# Antibody substitutions against Cmr5

The target is the CRISPR type III-B/RAMP module-associated protein Cmr5, from the TACK group.

Target sequence: MEIVKAVLENNYKYFYSQIKSETSYRNIHEILATILDTAEGMNPNDAISFLKKQLPRVYVIIEYQNARGQIYNGLRDLLINVINELLSANASNIKDLIRNARLLIDSLAVIAKEVG

Starting antibody Fv, with each chain numbered sequentially: VH: EVQLLESGGGLVQPGGSLRLSCAASGFTFSNFDMSWVRQAPGKGLEWVSSIDANGGNSYYADSVKGRFTISRDNSKNTLYLQMNSLRAEDTAVYYCARQASLLKFDPSDVPVWGQGTTVTVSS VL: QAVLTQPASLSASPGASASLTCTLRSGFEVPIYYVYWYQQKPGSPPQYLLRYFADSNKQQGSGVPSRFSGSKDASANAGILLISGLQSEDEADYYCMIQDNNRLVFGGGTKLTVL

Predicted starting complex, target first:
Amino acid sequence: MEIVKAVLENNYKYFYSQIKSETSYRNIHEILATILDTAEGMNPNDAISFLKKQLPRVYVIIEYQNARGQIYNGLRDLLINVINELLSANASNIKDLIRNARLLIDSLAVIAKEVG
Amino acid sequence: EVQLLESGGGLVQPGGSLRLSCAASGFTFSNFDMSWVRQAPGKGLEWVSSIDANGGNSYYADSVKGRFTISRDNSKNTLYLQMNSLRAEDTAVYYCARQASLLKFDPSDVPVWGQGTTVTVSS
Amino acid sequence: QAVLTQPASLSASPGASASLTCTLRSGFEVPIYYVYWYQQKPGSPPQYLLRYFADSNKQQGSGVPSRFSGSKDASANAGILLISGLQSEDEADYYCMIQDNNRLVFGGGTKLTVL
């Protein structure tokens, strides 16, 4: 819950400025949310292997959207840091990291909806 | 009580080698990324190296890349730094540090540092 | 590569407030980072003070007095450590830090003198 408030209450204007349109962020959000939800349903070792296979695709999508001006550098860098943290996990912490990553990207999706 | 205890420092000649160890206790060591940070006499803090919790990736400052190797043994709760081809500018107190993370908002997930071990490189 | 810049020294009177700045290099944006603050007294390792992401996402280190607080100035691209009610024991070196892409980035440190 603290991360949700930090994005939506304290940094709303900043993140609002980092998103060009709801559609541009929704594309990133839907892919990443699907990957995280799938990994959440796995045992920890399988989740780690799955994320290592899938998250490089999200890197490419993030860089592509940034290069097209659809998300700006602050949001790109935040999302890249999230991916890197997920890739650093082991079996004992991966579930918590997946849950917190999901909360973070959902908080940004709320802002993206307001952008329109 | 979360504790980190560094050892293995000492006096070594340029070109020599040392292996630093950091014994961890009071927390689940395998859950945390770990770092080495150093401080030369009279200077600020400088990041040296980090290693992922799972040991899968290691990262190095440009000043030590190719000469230092970070490693960990999660079964022994121990972090290591193998330092080769030592130079005078490597003289510093070396700290073992437990990293905090962006995705963890748990108050108990805080940075923890050891007391340091001194490495002196001189002829 | 991210760089944090701190003024080398700052002086303030006992009982006053000190505002220590930690400026992130252009091309990196302070709103997306936790800013960590450490206090270091001579002969001792750095001691964790606090971290600040936002007012709703911050943490005080164990035993750290509430007169130490963190904030950010987004227009200056800086993290800020505020120390109110300065005491002589607050005389120390203060370092800021961020974590960027699996690296720790430290500021150069500020020597705070309480006169």
């Amino acid at each position: 819950m603290e991360i949700v408030k930090a994005v939506l209450e304290n940094n709303y204007k900043y993140f609002y400025s980092q998103i060009k349109s709801e559609t541009s962020y929704r594309n990133i959000h839907e892919i990443l949310a699907t990957i995280l939800d799938t990994a959440e349903g796995m045992n920890p070792n399988d989740a780690i292997s799955f994320l290592k296979k899938q998250l490089p695709r999200v890197y490419v999508i993030i860089e592509y959207q940034n290069a097209r001006g659809q998300i700006y550098n602050g949001l790109r860098d935040l999302l890249i840091n999230v991916i890197n943290e997920l890739l650093s996990a082991n079996a004992s912490n991966i579930k918590d990291l997946i849950r917190n990553a999901r909360l973070l990207i959902d908080s940004l999706a709320v802002i993206a909806k307001e952008v329109g | 009580e979360v504790q980190l205890l560094e050892s293995g420092g000492g006096l070594v000649q340029p070109g020599g080698s040392l292996r630093l160890s950091c014994a961890a206790s009071g927390f689940t060591f395998s859950n945390f990324d770990m770092s080495w940070v150093r401080q030369a006499p009279g200077k600020g803090l400088e990041w040296v190296s980090s290693i992922d919790a799972n040991g899968g990736n290691s990262y190095y400052a440009d000043s030590v890349k190719g000469r230092f190797t970070i490693s960990r043994d999660n079964s022994k709760n121990t972090l290591y730094l193998q330092m080769n081809s030592l130079r005078a500018e490597d003289t510093a107190v070396y700290y073992c540090a437990r990293q905090a993370s962006l995705l963890k908002f748990d108050p108990s997930d805080v940075p923890v540092w050891g007391q340091g071990t001194t490495v002196t490189v001189s002829s | 590569q991210a760089v944090l810049t701190q003024p080398a020294s700052l002086s303030a009177s006992p009982g006053a407030s000190a505002s220590l700045t930690c400026t992130l290099r252009s091309g990196f944006e302070v709103p997306i980072y936790y800013v960590y603050w450490y206090q270091q007294k001579p002969g001792s390792p750095p001691q964790y003070l606090l971290r600040y992401f936002a007012d709703s996402n911050k943490q005080q280190g164990s035993g750290v007095p509430s007169r130490f607080s963190g904030s950010k100035d987004a227009s200056a691209n800086a993290g800020i450590l505020l120390i109110s009610g300065l005491q002589s024991e607050d005389e120390a070196d203060y370092y800021c830090m961020i974590q960027d892409n699996n690296r720790l980035v430290f500021g150069g440190g500020t020597k705070l003198t309480v006169l």

Every structure and effect described here comes from computation, not measurement.

## Variant 1

Q: Heavy-chain N54 hydrogen-bonds to the backbone of target A89, and light-chain A54 rests against target A6 and N10. What does heavy-chain N54Y + light-chain A54M do?

A: Predicted affinity decreases, so the starting antibody remains the parent sequence. The variant cannot be placed reliably, though either larger side chain might crowd its site.

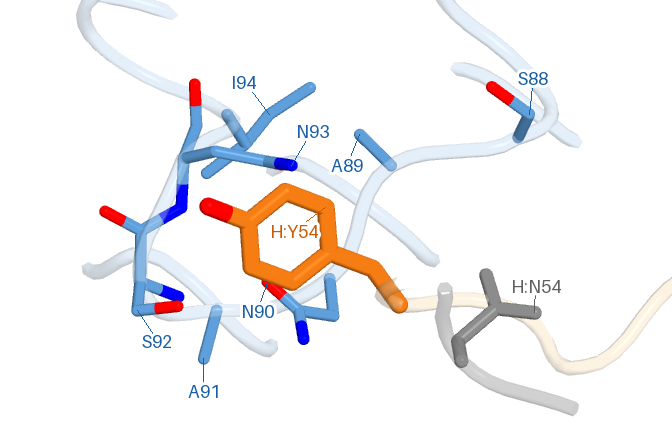
Heavy-chain N54Y overlaid on the parent pose, with the old side chain gray, the new one orange and target residues including S88, A89 and N90 blue. In every panel, a dashed line is a polar contact in that particular model; the description keeps to bonds found in a majority of the models.

## Variant 2

Q: Heavy-chain L103 nestles among target V82, E85, L86, L97, N100 and A101, while light-chain N57 grazes target E2, I3 and A6. How does heavy-chain L103N + light-chain N57Y fare?

A: The calculation disfavors it. Its geometry is uncertain, but polar asparagine plausibly suits the largely hydrophobic pocket less than leucine does.

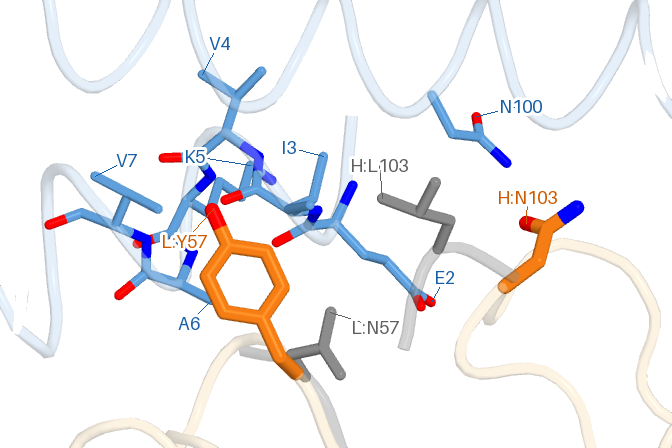
Heavy-chain L103N + light-chain N57Y overlaid on the parent pose, with target E2, I3, A6 and N100.

## Variant 3

Q: Heavy-chain F105 leans on target I3, and light-chain A54 on target A6 and N10. What follows from heavy-chain F105Y + light-chain A54R?

A: The pair is expected to hurt binding. No dependable structure emerges; burying either a hydroxyl or a bulky charged group could be costly.

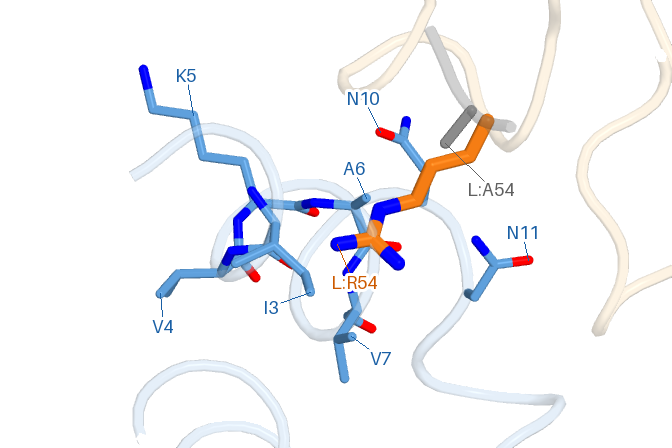
Light-chain A54R overlaid on the parent pose, near target A6, N10 and N11.

## Variant 4

Q: Light-chain S56 touches target K5 and hydrogen-bonds to target N10 and the A6 backbone. What about S56H alone?

A: It is predicted to be harmful. The new contacts are unresolved, but a rigid ring may be unable to reproduce serine's close hydrogen bonds.

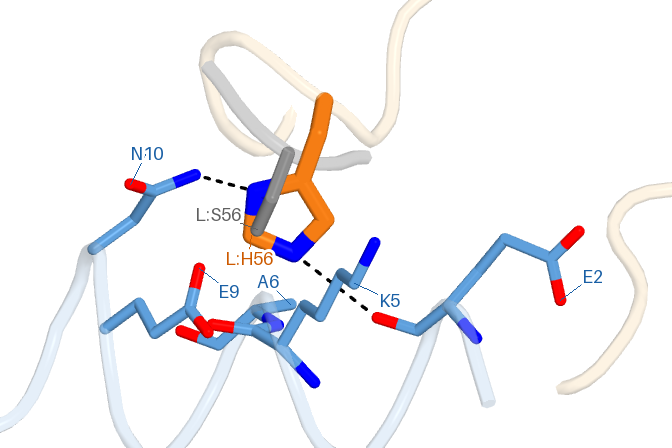
Light-chain S56H beside target K5, A6 and N10.

## Variant 5

Q: Light-chain N101 hydrogen-bonds to target N84 and, through its own backbone, to target N81. What happens with N101R?

A: Predicted affinity increases greatly, and this becomes the parent sequence. Arginine keeps the backbone bond and trades the target N84 bond for a salt bridge with target D77 and packing against I80. Its reach and charge apparently outweigh repulsion from nearby target R76.

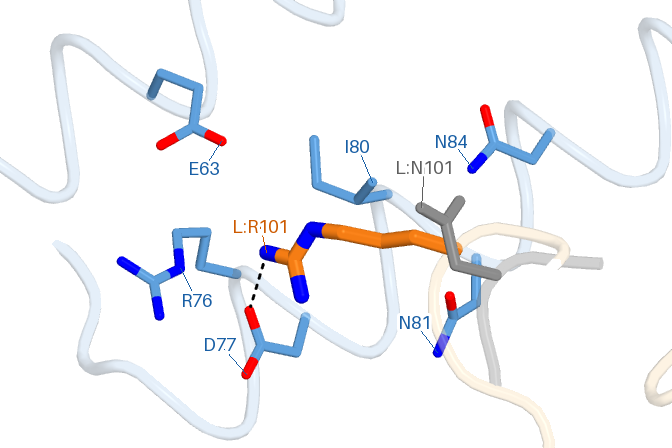
Light-chain N101R with target R76, D77, I80 and N81.

## Variant 6

Q: Next to the salt-bridging light-chain R101, light-chain N102 contacts and hydrogen-bonds to target N84. Where does light-chain R101S + N102L lead?

A: It is strongly disfavored by the calculation. Serine bonds to target N81 and N84 but gives up D77 and I80, while leucine finds no lasting partner. The new hydrogen bonds seem unable to cover those losses.

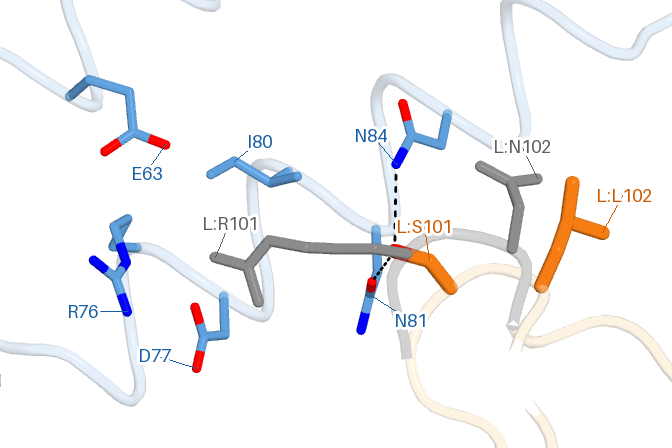
Light-chain R101S + N102L with target D77, I80, N81 and N84.

## Variant 7

Q: The backbone of heavy-chain L102 hydrogen-bonds to target E85, and light-chain G27 skims target N73 and D77. What is the effect of heavy-chain L102I + light-chain G27R?

A: Predicted affinity decreases sharply. No reliable pose shows why, although branching near the backbone or losing a flexible glycine could distort a loop.

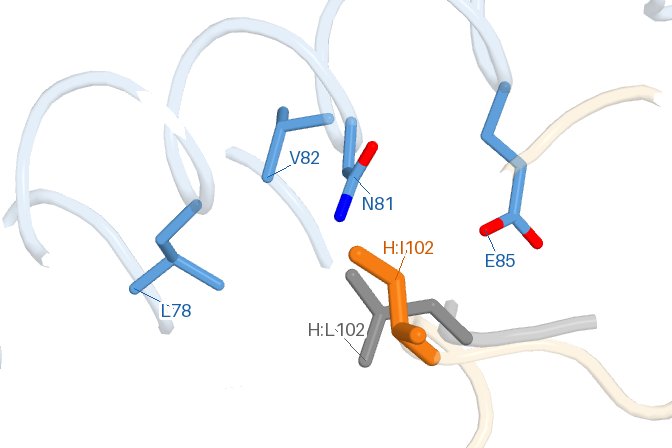
Heavy-chain L102I near target N81, V82 and E85.

## Variant 8

Q: Heavy-chain L103 fills its pocket and makes backbone hydrogen bonds to target E85 and N100; light-chain N57 brushes target E2, I3 and A6. How does heavy-chain L103F + light-chain N57Q compare?

A: It is expected to hurt considerably. Phenylalanine contacts target L104 but loses leucine's packing and both bonds, while glutamine stays peripheral. A ring too large for the pocket is the likelier cause, though neither substitution is tested alone.

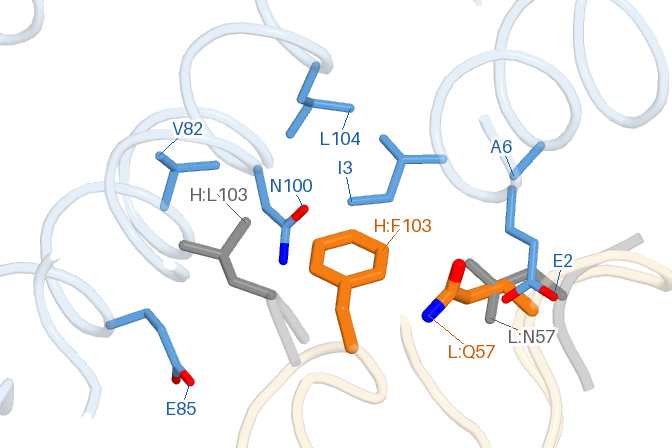
Heavy-chain L103F + light-chain N57Q with target I3, E85, N100 and L104.

## Variant 9

Q: The backbone of heavy-chain A53 hydrogen-bonds to target N90. Light-chain E29 lies against target Y14, bonding to it and to target Q18. What comes of heavy-chain A53L + light-chain E29L?

A: The pair is predicted to be very harmful. Its placement is uncertain, but leucine cannot supply glutamate's side-chain hydrogen bonds, which may contribute.

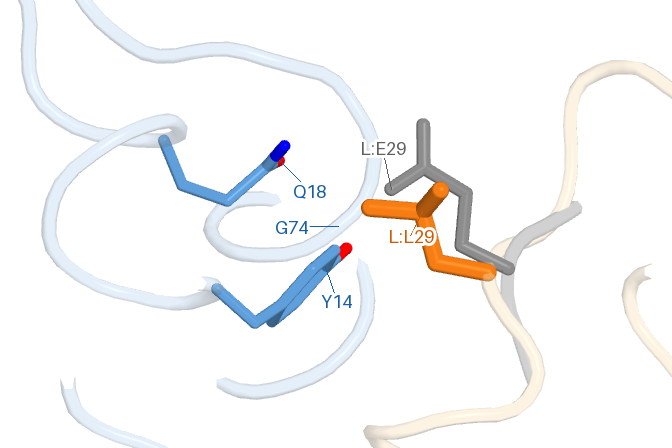
Light-chain E29L overlaid on the parent pose, near target Y14, Q18 and G74.

## Variant 10

Q: Light-chain A54 and S56 together cover target K5, A6 and N10, with serine supplying the hydrogen bonds. What does light-chain A54G + S56E do?

A: Predicted affinity decreases steeply. Glutamate forms a salt bridge with target K5, but serine's hydrogen bonds vanish and glycine hardly reaches target N10. Light-chain E29 also loses its bond to target Y14. Together these losses probably outweigh the new charge pair.

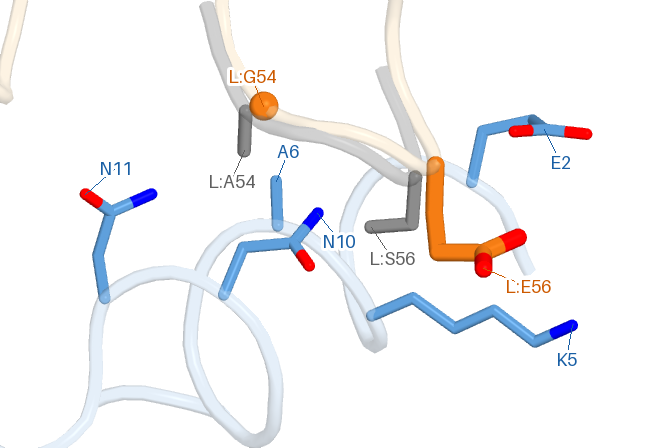
Light-chain A54G + S56E beside target K5, A6 and N10.

## Variant 11

Q: Light-chain E29 engages target Y14 and Q18. What if E29G is the only substitution?

A: The calculation heavily disfavors it. Although no trustworthy pose results, removing the side chain presumably costs both its hydrogen bonds and its packing.

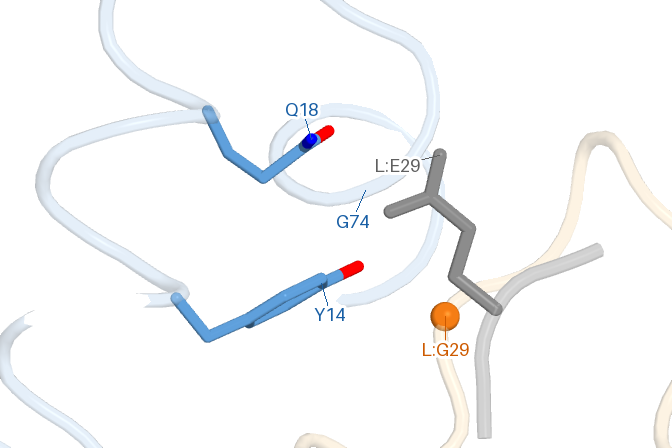
Light-chain E29G near target Y14, Q18 and G74.

## Variant 12

Q: Light-chain I32 sits among target Y14, F15, G74, D77 and L78, while light-chain N57 lightly touches target E2, I3 and A6. How does light-chain I32V + N57A fare?

A: It is expected to help greatly, and both substitutions join the parent sequence. Valine keeps all those contacts except target D77, alanine settles against target E2, and light-chain F53 reaches target I3. Smaller side chains may allow a closer fit, though their separate contributions are unknown.

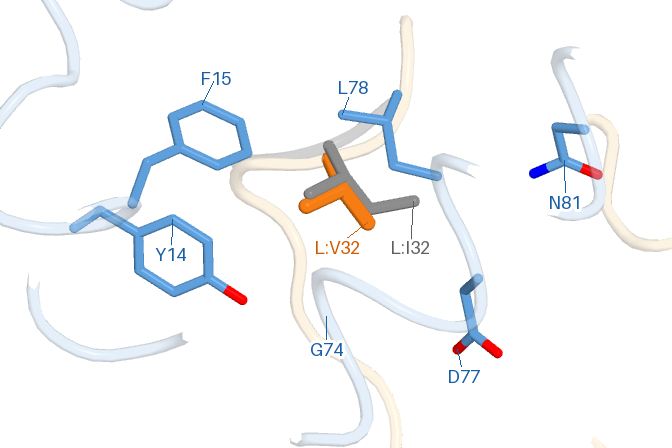
Light-chain I32V among target Y14, F15, G74 and L78.

## Variant 13

Q: Heavy-chain N31 hydrogen-bonds to target N90 and S92. Light-chain S56 now bonds to target N10 and the backbones of target E2 and A6. What about heavy-chain N31D + light-chain S56E?

A: Predicted affinity increases, and both are carried forward. Aspartate keeps target S92, lets go of N90 and bonds through its backbone to N93. Glutamate lies along target K5, A6, E9 and N10, hydrogen-bonding to N10 despite the like charge of E9. It lacks those bonds in variant 10, so its value may depend on its neighbors, and aspartate could also account for the gain.

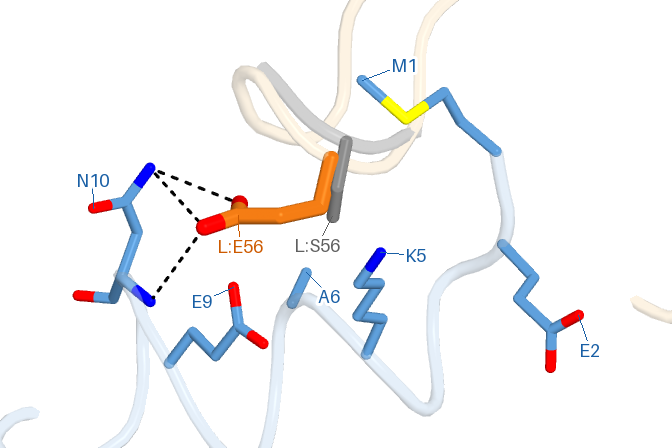
Light-chain S56E with target K5, A6, E9 and N10.

## Variant 14

Q: Light-chain A54 now only skirts target A6, N10 and N11, and light-chain D100 hydrogen-bonds to target N81. What follows from light-chain A54L + D100Y?

A: A large decrease in affinity is predicted. With the complex unresolved, crowding and loss of aspartate's bond remain guesses.

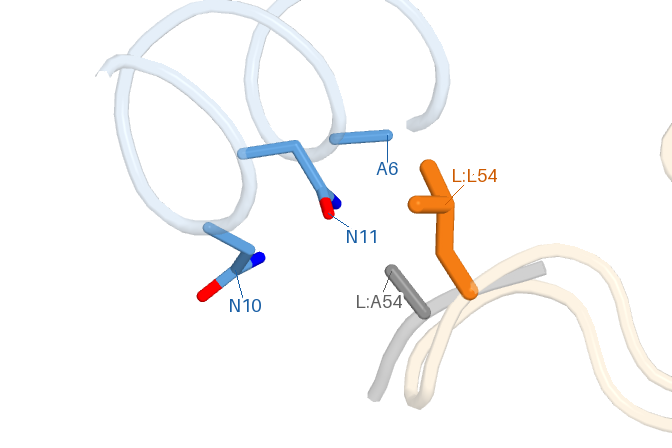
Light-chain A54L near target A6, N10 and N11.

## Variant 15

Q: Heavy-chain K104 makes glancing contact with target E85, N93, L97 and N100, while light-chain E56 spans target K5, A6, E9 and N10. How does heavy-chain K104L + light-chain E56S compare?

A: It is predicted to be markedly harmful. Leucine meets target L97, and serine retains target K5 and N10 but covers less surface. Lost heavy-chain hydrogen bonds to target S88 and N93 suggest a wider shift in fit.

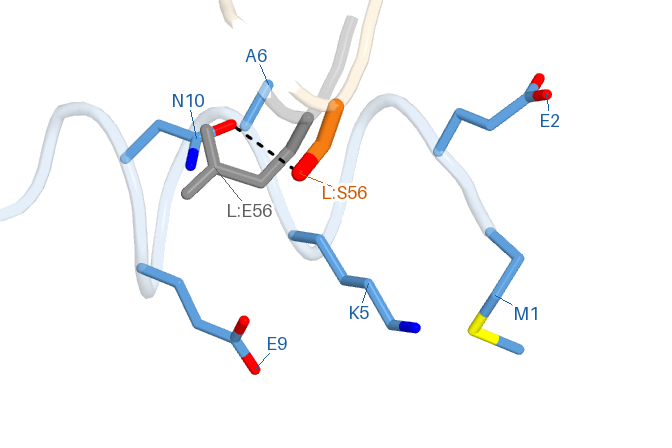
Light-chain E56S with target K5, A6, E9 and N10.

## Variant 16

Q: Heavy-chain K104 sits loosely beside target E85, N93, L97 and N100. What does K104V do alone?

A: It is expected to hurt, so the parent sequence stands. Valine gains packing on target L97, but the antibody loses a contact with target V4 and hydrogen bonds to target Q18 and N81. Local hydrophobic contact may come at the expense of overall alignment.

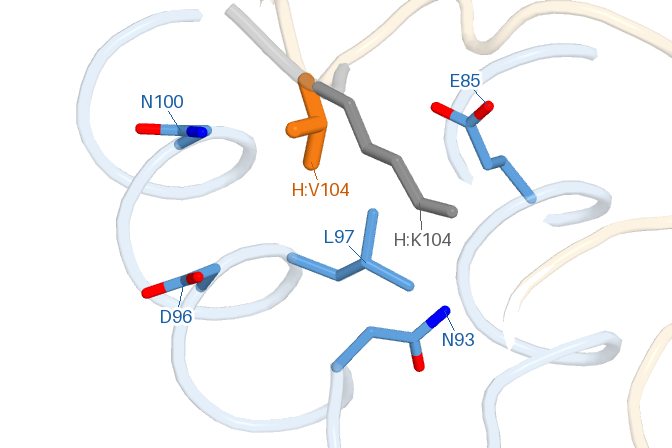
Heavy-chain K104V near target E85, N93, L97 and N100.

## What the predictions favor

The best design is variant 13, combining heavy-chain N31D with light-chain I32V + S56E + N57A + N101R. The calculation favors it far above the start and models its interface confidently.

Final sequence: VH: EVQLLESGGGLVQPGGSLRLSCAASGFTFSDFDMSWVRQAPGKGLEWVSSIDANGGNSYYADSVKGRFTISRDNSKNTLYLQMNSLRAEDTAVYYCARQASLLKFDPSDVPVWGQGTTVTVSS VL: QAVLTQPASLSASPGASASLTCTLRSGFEVPVYYVYWYQQKPGSPPQYLLRYFADEAKQQGSGVPSRFSGSKDASANAGILLISGLQSEDEADYYCMIQDRNRLVFGGGTKLTVL

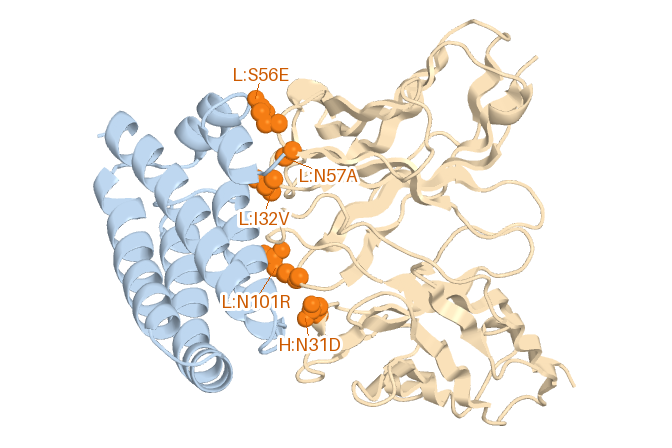
The final complex, with the target pale blue, the antibody pale orange and side chains that differ from the start as orange spheres.

On the heavy chain, the predictions favor leucine at 103 against target V82 and A101, with the loop backbone bonded to target E85 and N100. Heavy-chain L102 and F105 add hydrophobic contact with target I3, while the short polar heavy-chain D31, D33 and N54 bond along target L87 to N93.

On the light chain, the clearest preferences are a long, positive R101 reaching target D77 and a hydrogen-bonding E29 facing target Y14 and Q18. Compact light-chain V32 and A57 are favored together, as is light-chain E56 alongside heavy-chain D31.

Single substitutions argue against light-chain G29, light-chain H56 and heavy-chain V104. Paired substitutions suggest, less firmly, keeping light-chain A54 and heavy-chain L103. Overall, the predictions discourage adding bulk or a new contact at the cost of the surrounding hydrogen bonds.